Mutating a minibinder against a YafQ family toxin

The target is a type II toxin-antitoxin system YafQ family toxin from Lacticaseibacillus.

Target sequence: MSLLKLKYTHSAKKQLKKINLSSEDKDCLEKCLDSLCVGKELPKRYHDHSLSGNWINHREFHLRPNLLVIYSIDGEELILTVVAVGRHHNLLGI

Starting binder sequence: LMKLIEKIMNKYVDFLADFYLDMDELVERGELDPEKIGMSPGHIALKKLAAAFKILKELAGGDEEFKKNLDKLAERLFDEFDKLVEKKEKERQ

In silico complex, binder last:
Amino acid sequence: MSLLKLKYTHSAKKQLKKINLSSEDKDCLEKCLDSLCVGKELPKRYHDHSLSGNWINHREFHLRPNLLVIYSIDGEELILTVVAVGRHHNLLGI
Amino acid sequence: LMKLIEKIMNKYVDFLADFYLDMDELVERGELDPEKIGMSPGHIALKKLAAAFKILKELAGGDEEFKKNLDKLAERLFDEFDKLVEKKEKERQ
């Protein structure tokens, strides 16, 4: 049973359409987000962790080494929001 | 000159892919925790690659064609990083 409601920002939806994930990556993404929404930790290989600076109060995991998923959790509204999806240099800059 | 830089950068990204996999193994064993260090193996490897291209573009000065070629090489290596990691991971099995 889901603890959190899953939402995507408009920009995250556009980024996902542009990336056009493989069926395997789509399945992995869904499983990762489902796990997070039921309060489970992701497998260690996804390197899930908190962000800082301009991305304070956000978290990310690596669907692939250079394919990031940035998300936030609103504990009061019980919403997990996917904020951005993309490659490191496109999302975080240098 | 650009051919030599390409050879150097291909070697460097190859090293960074191995570095990524070595650090990923430490994460799997619980010996490295991205949450505690505030970053991930992917962040480290890709940040190093980006820094190398930043330095090369500074050395290019006002040579705009050379900078354009550096940007093309960088885009290719960033795009290929995940595939290179996947290839090396399979080779380690």

All structures and binding effects described here are predicted by computation, not measured.

What does F78W do in the binder's third helix, where Phe78 rests against target His89 and makes a backbone hydrogen bond with target Asn66? The mutation is predicted to be tolerated, without gain, so the starting design remains the baseline. Trp78 keeps the His89 contact but not the hydrogen bond, and its larger ring appears to add nothing useful.

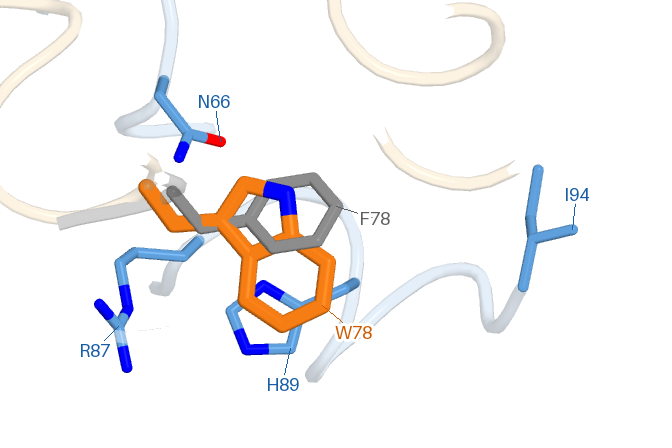
F78W is shown with target Asn66, Arg87, His89 and Ile94, with the old side chain in gray, the new one in orange and target residues in blue. Dashes in these pictures mark polar contacts in a single prediction; the text follows the consensus of the predictions, so the two can differ.

How does D24E+L46K fare, given that binder Asp24 in the first helix hydrogen-bonds to target His47, and binder Leu46 in the second lies against target Asn66 and His88? The pair is predicted to be very damaging and is dropped. No reliable binding arrangement emerges. Burying a lysine's charge or lengthening the acid could each be responsible.

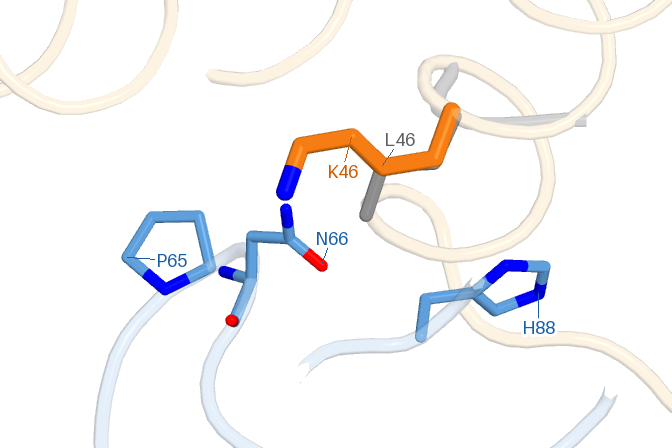
L46K is overlaid on the earlier design's pose, near target Pro65, Asn66 and His88.

What follows from Y20E, which replaces a first-helix ring lying against target His47 and Pro65? The variant is predicted to bind far more weakly and is discarded. It cannot be placed on the target with confidence. A charged carboxylate is probably a poor substitute for a broad surface that reaches both target rings.

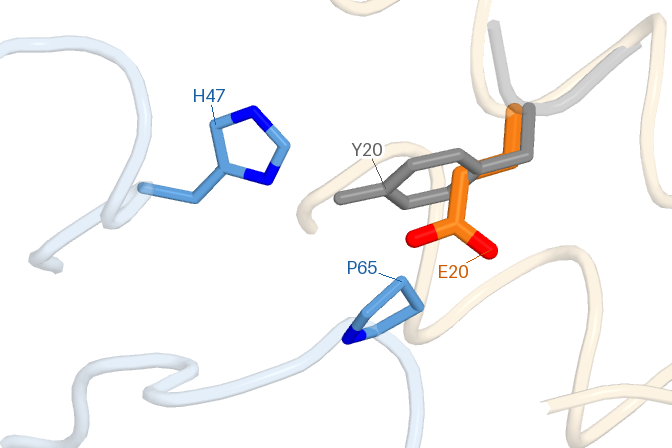
Y20E is overlaid on the earlier design's pose, beside target His47 and Pro65.

Binder Glu35, in a loop, touches target His49, hydrogen-bonds to Ser50 and forms a salt bridge with Arg59. In the third helix, Phe78 meets target Asn66 and His89, and Phe81 meets target Pro65. What does E35D+F78M+F81W do? It is inferior by the score and is set aside. Its pose is uncertain, so no single mutation can be blamed.

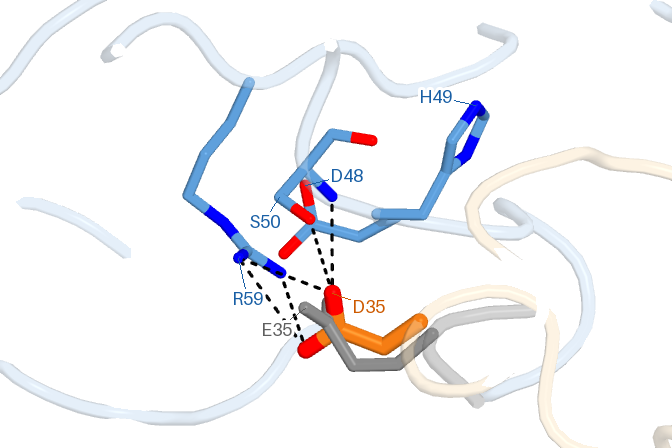
E35D is shown with target Asp48, His49, Ser50 and Arg59.

Along the binder's first helix, Tyr20 contacts target His47 and Pro65, Val27 contacts target Lys44 and His47, and Glu28 hydrogen-bonds to the backbone of target Arg45. What happens with Y20K+V27M+E28P? The modelled interface deteriorates sharply, and the baseline stands. No dependable pose remains. Losing the tyrosine ring is a plausible cause, as is proline's tendency to disrupt a helix.

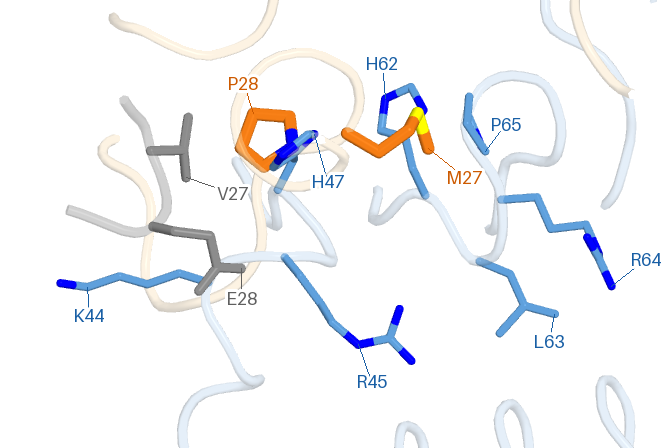
V27M+E28P is overlaid on the earlier design's pose, near target Lys44, Arg45, His47 and Pro65.

What comes of E75D+E86R in the third helix, where Glu75 only grazes target Arg87 and His89, and Glu86 only grazes target Arg64? The variant is about level by the score and is not retained. Neither new side chain holds a lasting contact with the target, which suggests that these positions contribute little in this design.

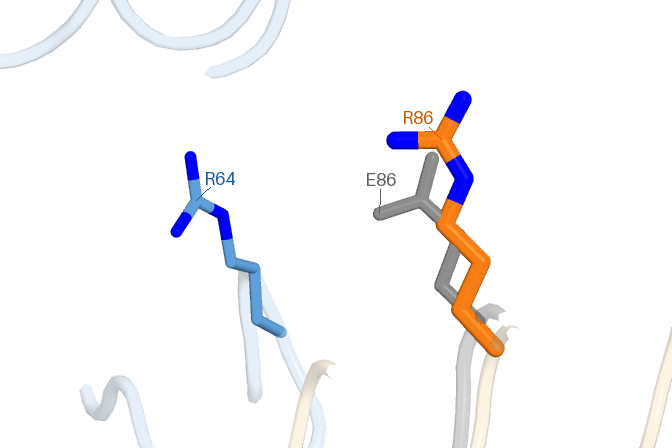
E86R is shown beside target Arg64.

How does F78N fare, placing a small amide where Phe78 meets target His89 and Asn66? It is predicted to be advantageous and enters the baseline. Asn78 keeps both the His89 contact and the backbone hydrogen bond with Asn66, while binder Glu75 gains a hydrogen bond to His89. The smaller residue may leave room for that neighbor to approach, as phenylalanine and tryptophan may not.

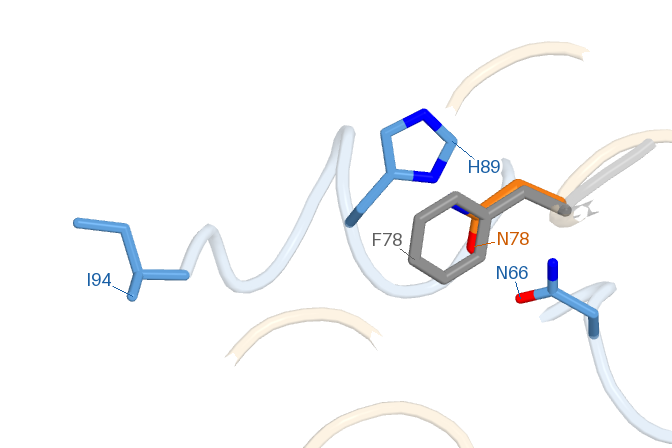
F78N is shown with target Asn66, His89 and Ile94.

Binder Glu28 engages target Arg45, and binder Leu46 lies against target Asn66 and His88. Ser40, in the binder's loop, nestles against target His47 and His62 and hydrogen-bonds to the latter. What does E28F+S40K+L46I do? It is predicted to be severely damaging and is rejected. The binder has no trustworthy placement. Lysine may be too long for the serine's niche, though the other mutations could contribute.

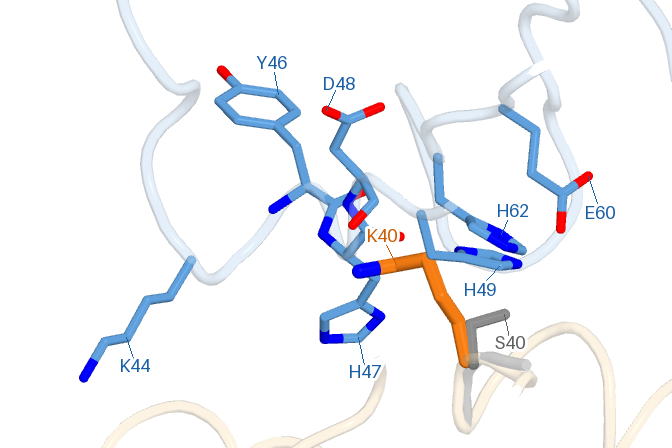
S40K is overlaid on the earlier design's pose, near target His47, His49, Glu60 and His62.

What does Y20M do, putting a flexible, nonpolar side chain where Tyr20 spans target His47 and Pro65? The variant is predicted to bind much more weakly, so tyrosine stays. Met20 reaches Pro65 but not His47, and binder Asp24 also stops packing against that histidine. Together with Y20E, this suggests that the ring's size and shape matter, beyond simple hydrophobicity.

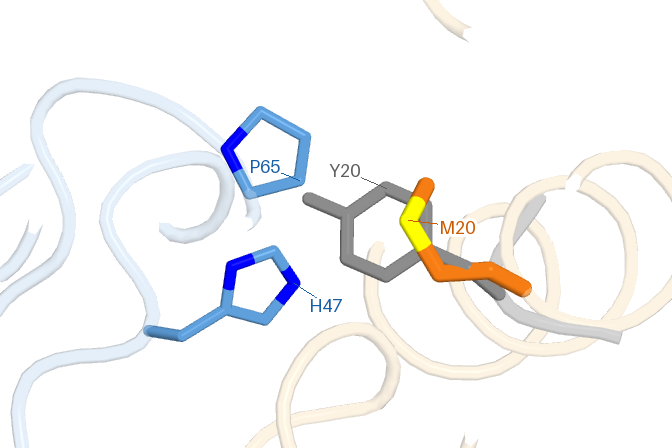
Y20M is shown with target His47 and Pro65.

What is the effect of H43D in the second helix, where the baseline's His43 touches and hydrogen-bonds to target His88? The modelled interface improves, and the mutation is carried forward. Asp43 hydrogen-bonds to target His49, His62 and His88, and also has packing and a backbone hydrogen bond with His88. A compact acceptor seems to suit this histidine cluster, despite the like charge of target Glu60 nearby.

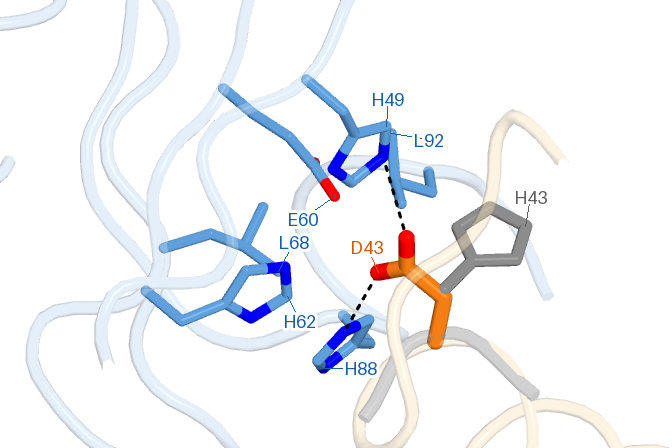
H43D is shown with target His49, Glu60, His62 and His88.

How does V27N+N78Q+F81Q fare, when binder Val27 contacts target His47, Asn78 engages target Asn66 and His89, and Phe81 covers target Pro65? It is far inferior by the score and is abandoned. No convincing pose is found. Replacing nonpolar packing residues with amides may be costly, but that effect cannot be separated from the longer side chain at position 78.

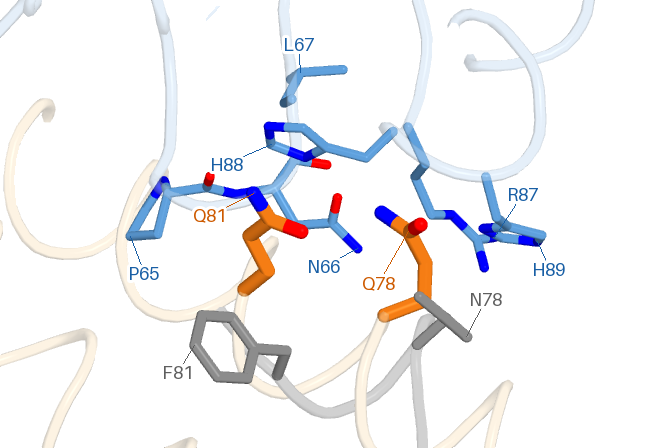
N78Q+F81Q is overlaid on the earlier design's pose, near target Pro65, Asn66 and His89.

Pro34 in the binder's loop sits against target His47 and His49, second-helix Lys47 brushes target Ile94, and Asn78 hydrogen-bonds with target Asn66 and His89. What results from P34S+K47V+N78F? The modelled interface deteriorates greatly, and none of these mutations is kept. Ser34 trades proline's packing for a hydrogen bond to target His47, against which binder Tyr20 and Asp24 no longer pack. Val47 hardly reaches target His88, and Phe78 loses the hydrogen bond to His89. Looser packing around target His47 is a likely contributor.

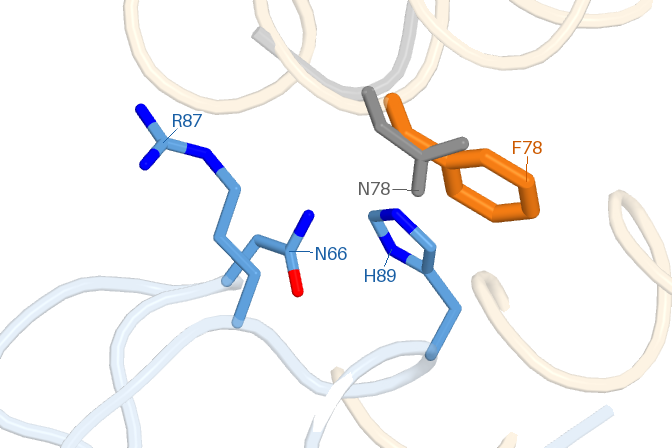
N78F is shown with target Asn66, Arg87 and His89.

What does P41Q do at the start of the second helix, where Pro41 leans on target His47? It is predicted to be strongly damaging, and proline stays. Gln41 still touches that histidine and even adds a hydrogen bond, but binder Asp24 loses its packing there. The added bond apparently cannot replace the fit supplied by a rigid proline.

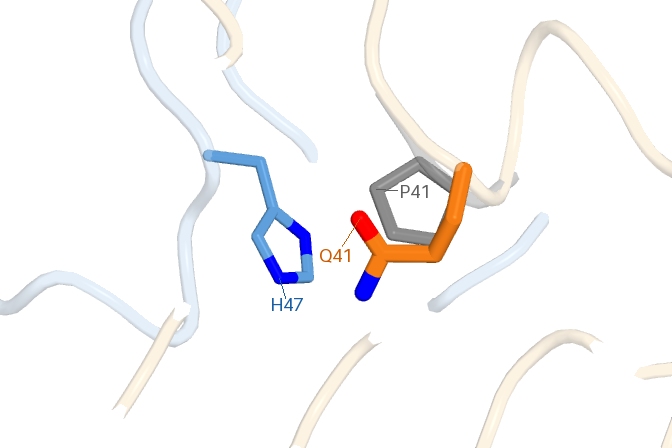
P41Q is shown beside target His47.

What happens when E35K reverses the charge of the loop residue that engages target His49, Ser50 and Arg59? The variant is predicted to bind far more weakly and is discarded. Lys35 finds a salt bridge with target Asp48, but gives up the original contacts and brings positive charge close to Arg59. Those costs probably outweigh the new pairing.

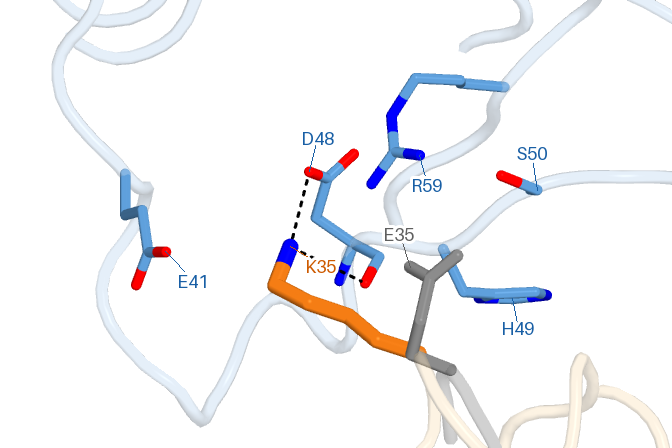
E35K is shown with target Asp48, His49, Ser50 and Arg59.

How does D43F fare, given that Asp43 hydrogen-bonds to target His49, His62 and His88 and lies near target Glu60? It is predicted to be tolerated, with no clear benefit, so aspartate remains. Phe43 keeps the backbone hydrogen bond with His88 and lies against target His88, Leu92 and Ile94, while binder Ser40 loses its packing against target His47. Nonpolar contact and relief of charge repulsion may offset the lost side-chain hydrogen bonds.

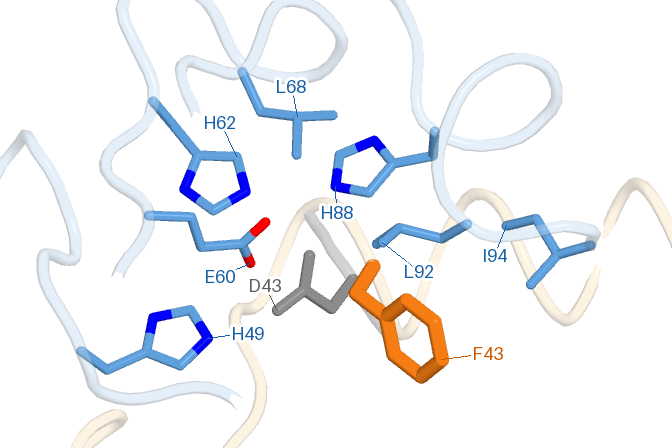
D43F is shown with target His49, Glu60, His62, His88, Leu92 and Ile94.

What comes of K47F+D79E, where binder Lys47 scarcely reaches target Ile94 and third-helix Asp79 forms a salt bridge with target Arg87? The variant is predicted to bind more tightly and becomes the baseline. Phe47 settles against target Leu92 and Ile94. Glu79 touches Arg87 without a salt bridge, and binder Glu75 also loses one to that arginine. The added nonpolar packing could explain the gain, although neither mutation is tested alone.

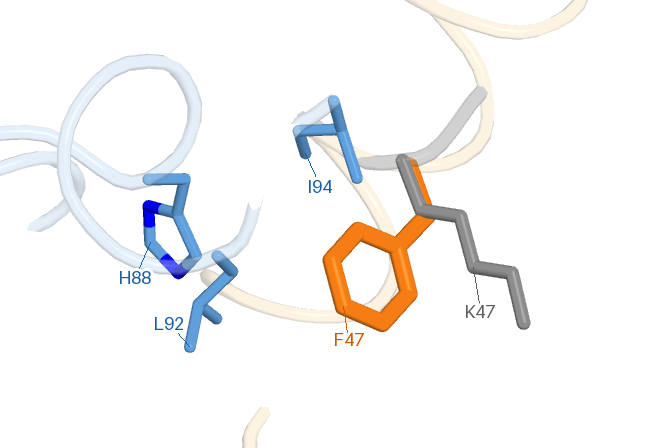
K47F is shown with target His88, Leu92 and Ile94.

What does V85L do in the third helix, where Val85 rests against target Pro65? The modelled interface deteriorates, and valine is retained. Leu85 still meets Pro65, and binder Glu86 gains a salt bridge with target Arg64. However, binder Phe81, Asp82 and Phe47 lose their packing against target Pro65, Arg64 and Leu92, respectively. The longer side chain may nudge the binder out of its close fit.

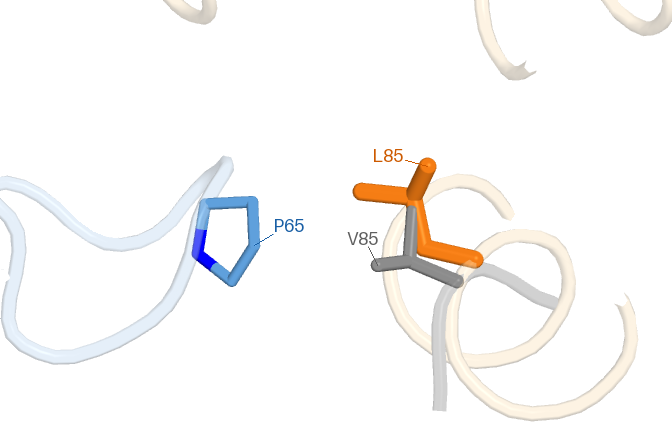
V85L is shown beside target Pro65.

Binder Phe19, in the first helix, has no persistent target contact. In the second helix, Phe47 touches target Leu92 and Ile94, and Ala50 touches Ile94. How does F19L+F47H+A50G fare? It is superior by the score, and all three mutations join the baseline. Leu19 likewise makes no lasting contact, the binder's new His47 keeps only Ile94, and Gly50 just skims that residue. Binder Asp43 loses its hydrogen bonds with target His88, and Asp82 its packing against target Arg64. The contacts do not explain this gain.

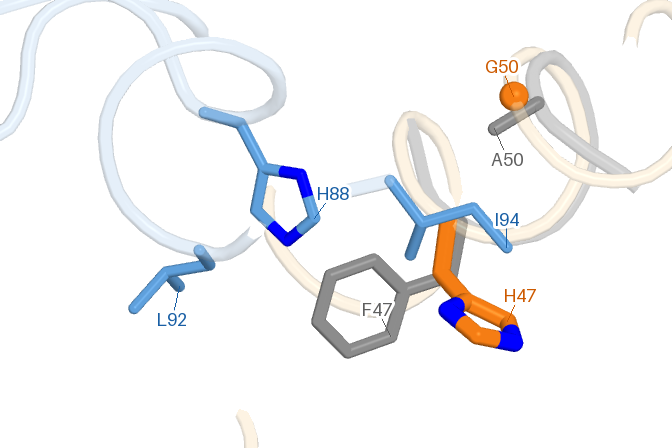
F47H+A50G is shown with target His88, Leu92 and Ile94.

What follows from E35D+N78F, when binder Glu35 engages target His49, Ser50 and Arg59, and binder Asn78 meets target Asn66 and His89? The pair is predicted to be damaging and is not adopted. Both new residues keep the same contacts, leaving no obvious structural cause. Undoing the favorable F78N is a plausible one, though the shorter acid could also matter.

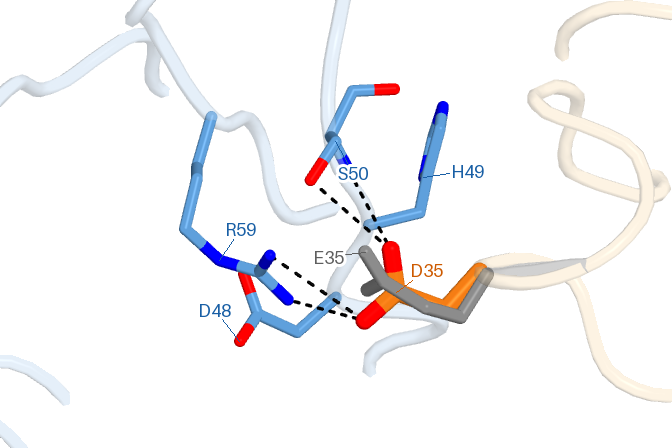
E35D is shown among target Asp48, His49, Ser50 and Arg59.

The best design overall carries F19L+H43D+K47H+A50G+F78N+D79E relative to the start. It is far superior to the starting design by the score, and its interface is predicted with confidence.

Final binder sequence: LMKLIEKIMNKYVDFLADLYLDMDELVERGELDPEKIGMSPGDIALHKLGAAFKILKELAGGDEEFKKNLDKLAERLNEEFDKLVEKKEKERQ

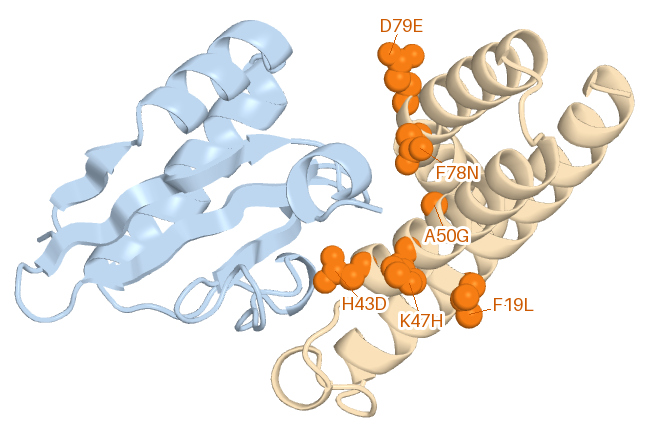
The whole final complex is shown with the target in pale blue, the binder in pale orange and the side chains that differ from the start as orange spheres.

The predictions favor a binder that closely surrounds target His47, using Tyr20, Asp24, Val27, Pro34, Ser40 and Pro41. Single mutations support the aromatic ring at position 20 and the proline at 41, while the others are tested only in combinations. Binder position 35 favors an acid facing target Ser50 and Arg59, with glutamate the best supported. Binder Phe81, Asp82 and Val85 cover target Pro65, and the compact valine is preferred to leucine.

Around target His88 and His89, the predictions allow more variety. Binder position 43 does about equally well with an aspartate that hydrogen-bonds to histidines or a phenylalanine that reaches nonpolar neighbors, and position 78 favors asparagine over a large ring. The best design also sets Leu46 against target Asn66 and His88, a ring at position 47 against target Ile94, and acids at 75 and 79 beside target Arg87, though their separate contributions are unknown. The predictions argue against a positive charge at position 35, against removing the ring at 20, and against trading snug packing around target His47 for an extra hydrogen bond.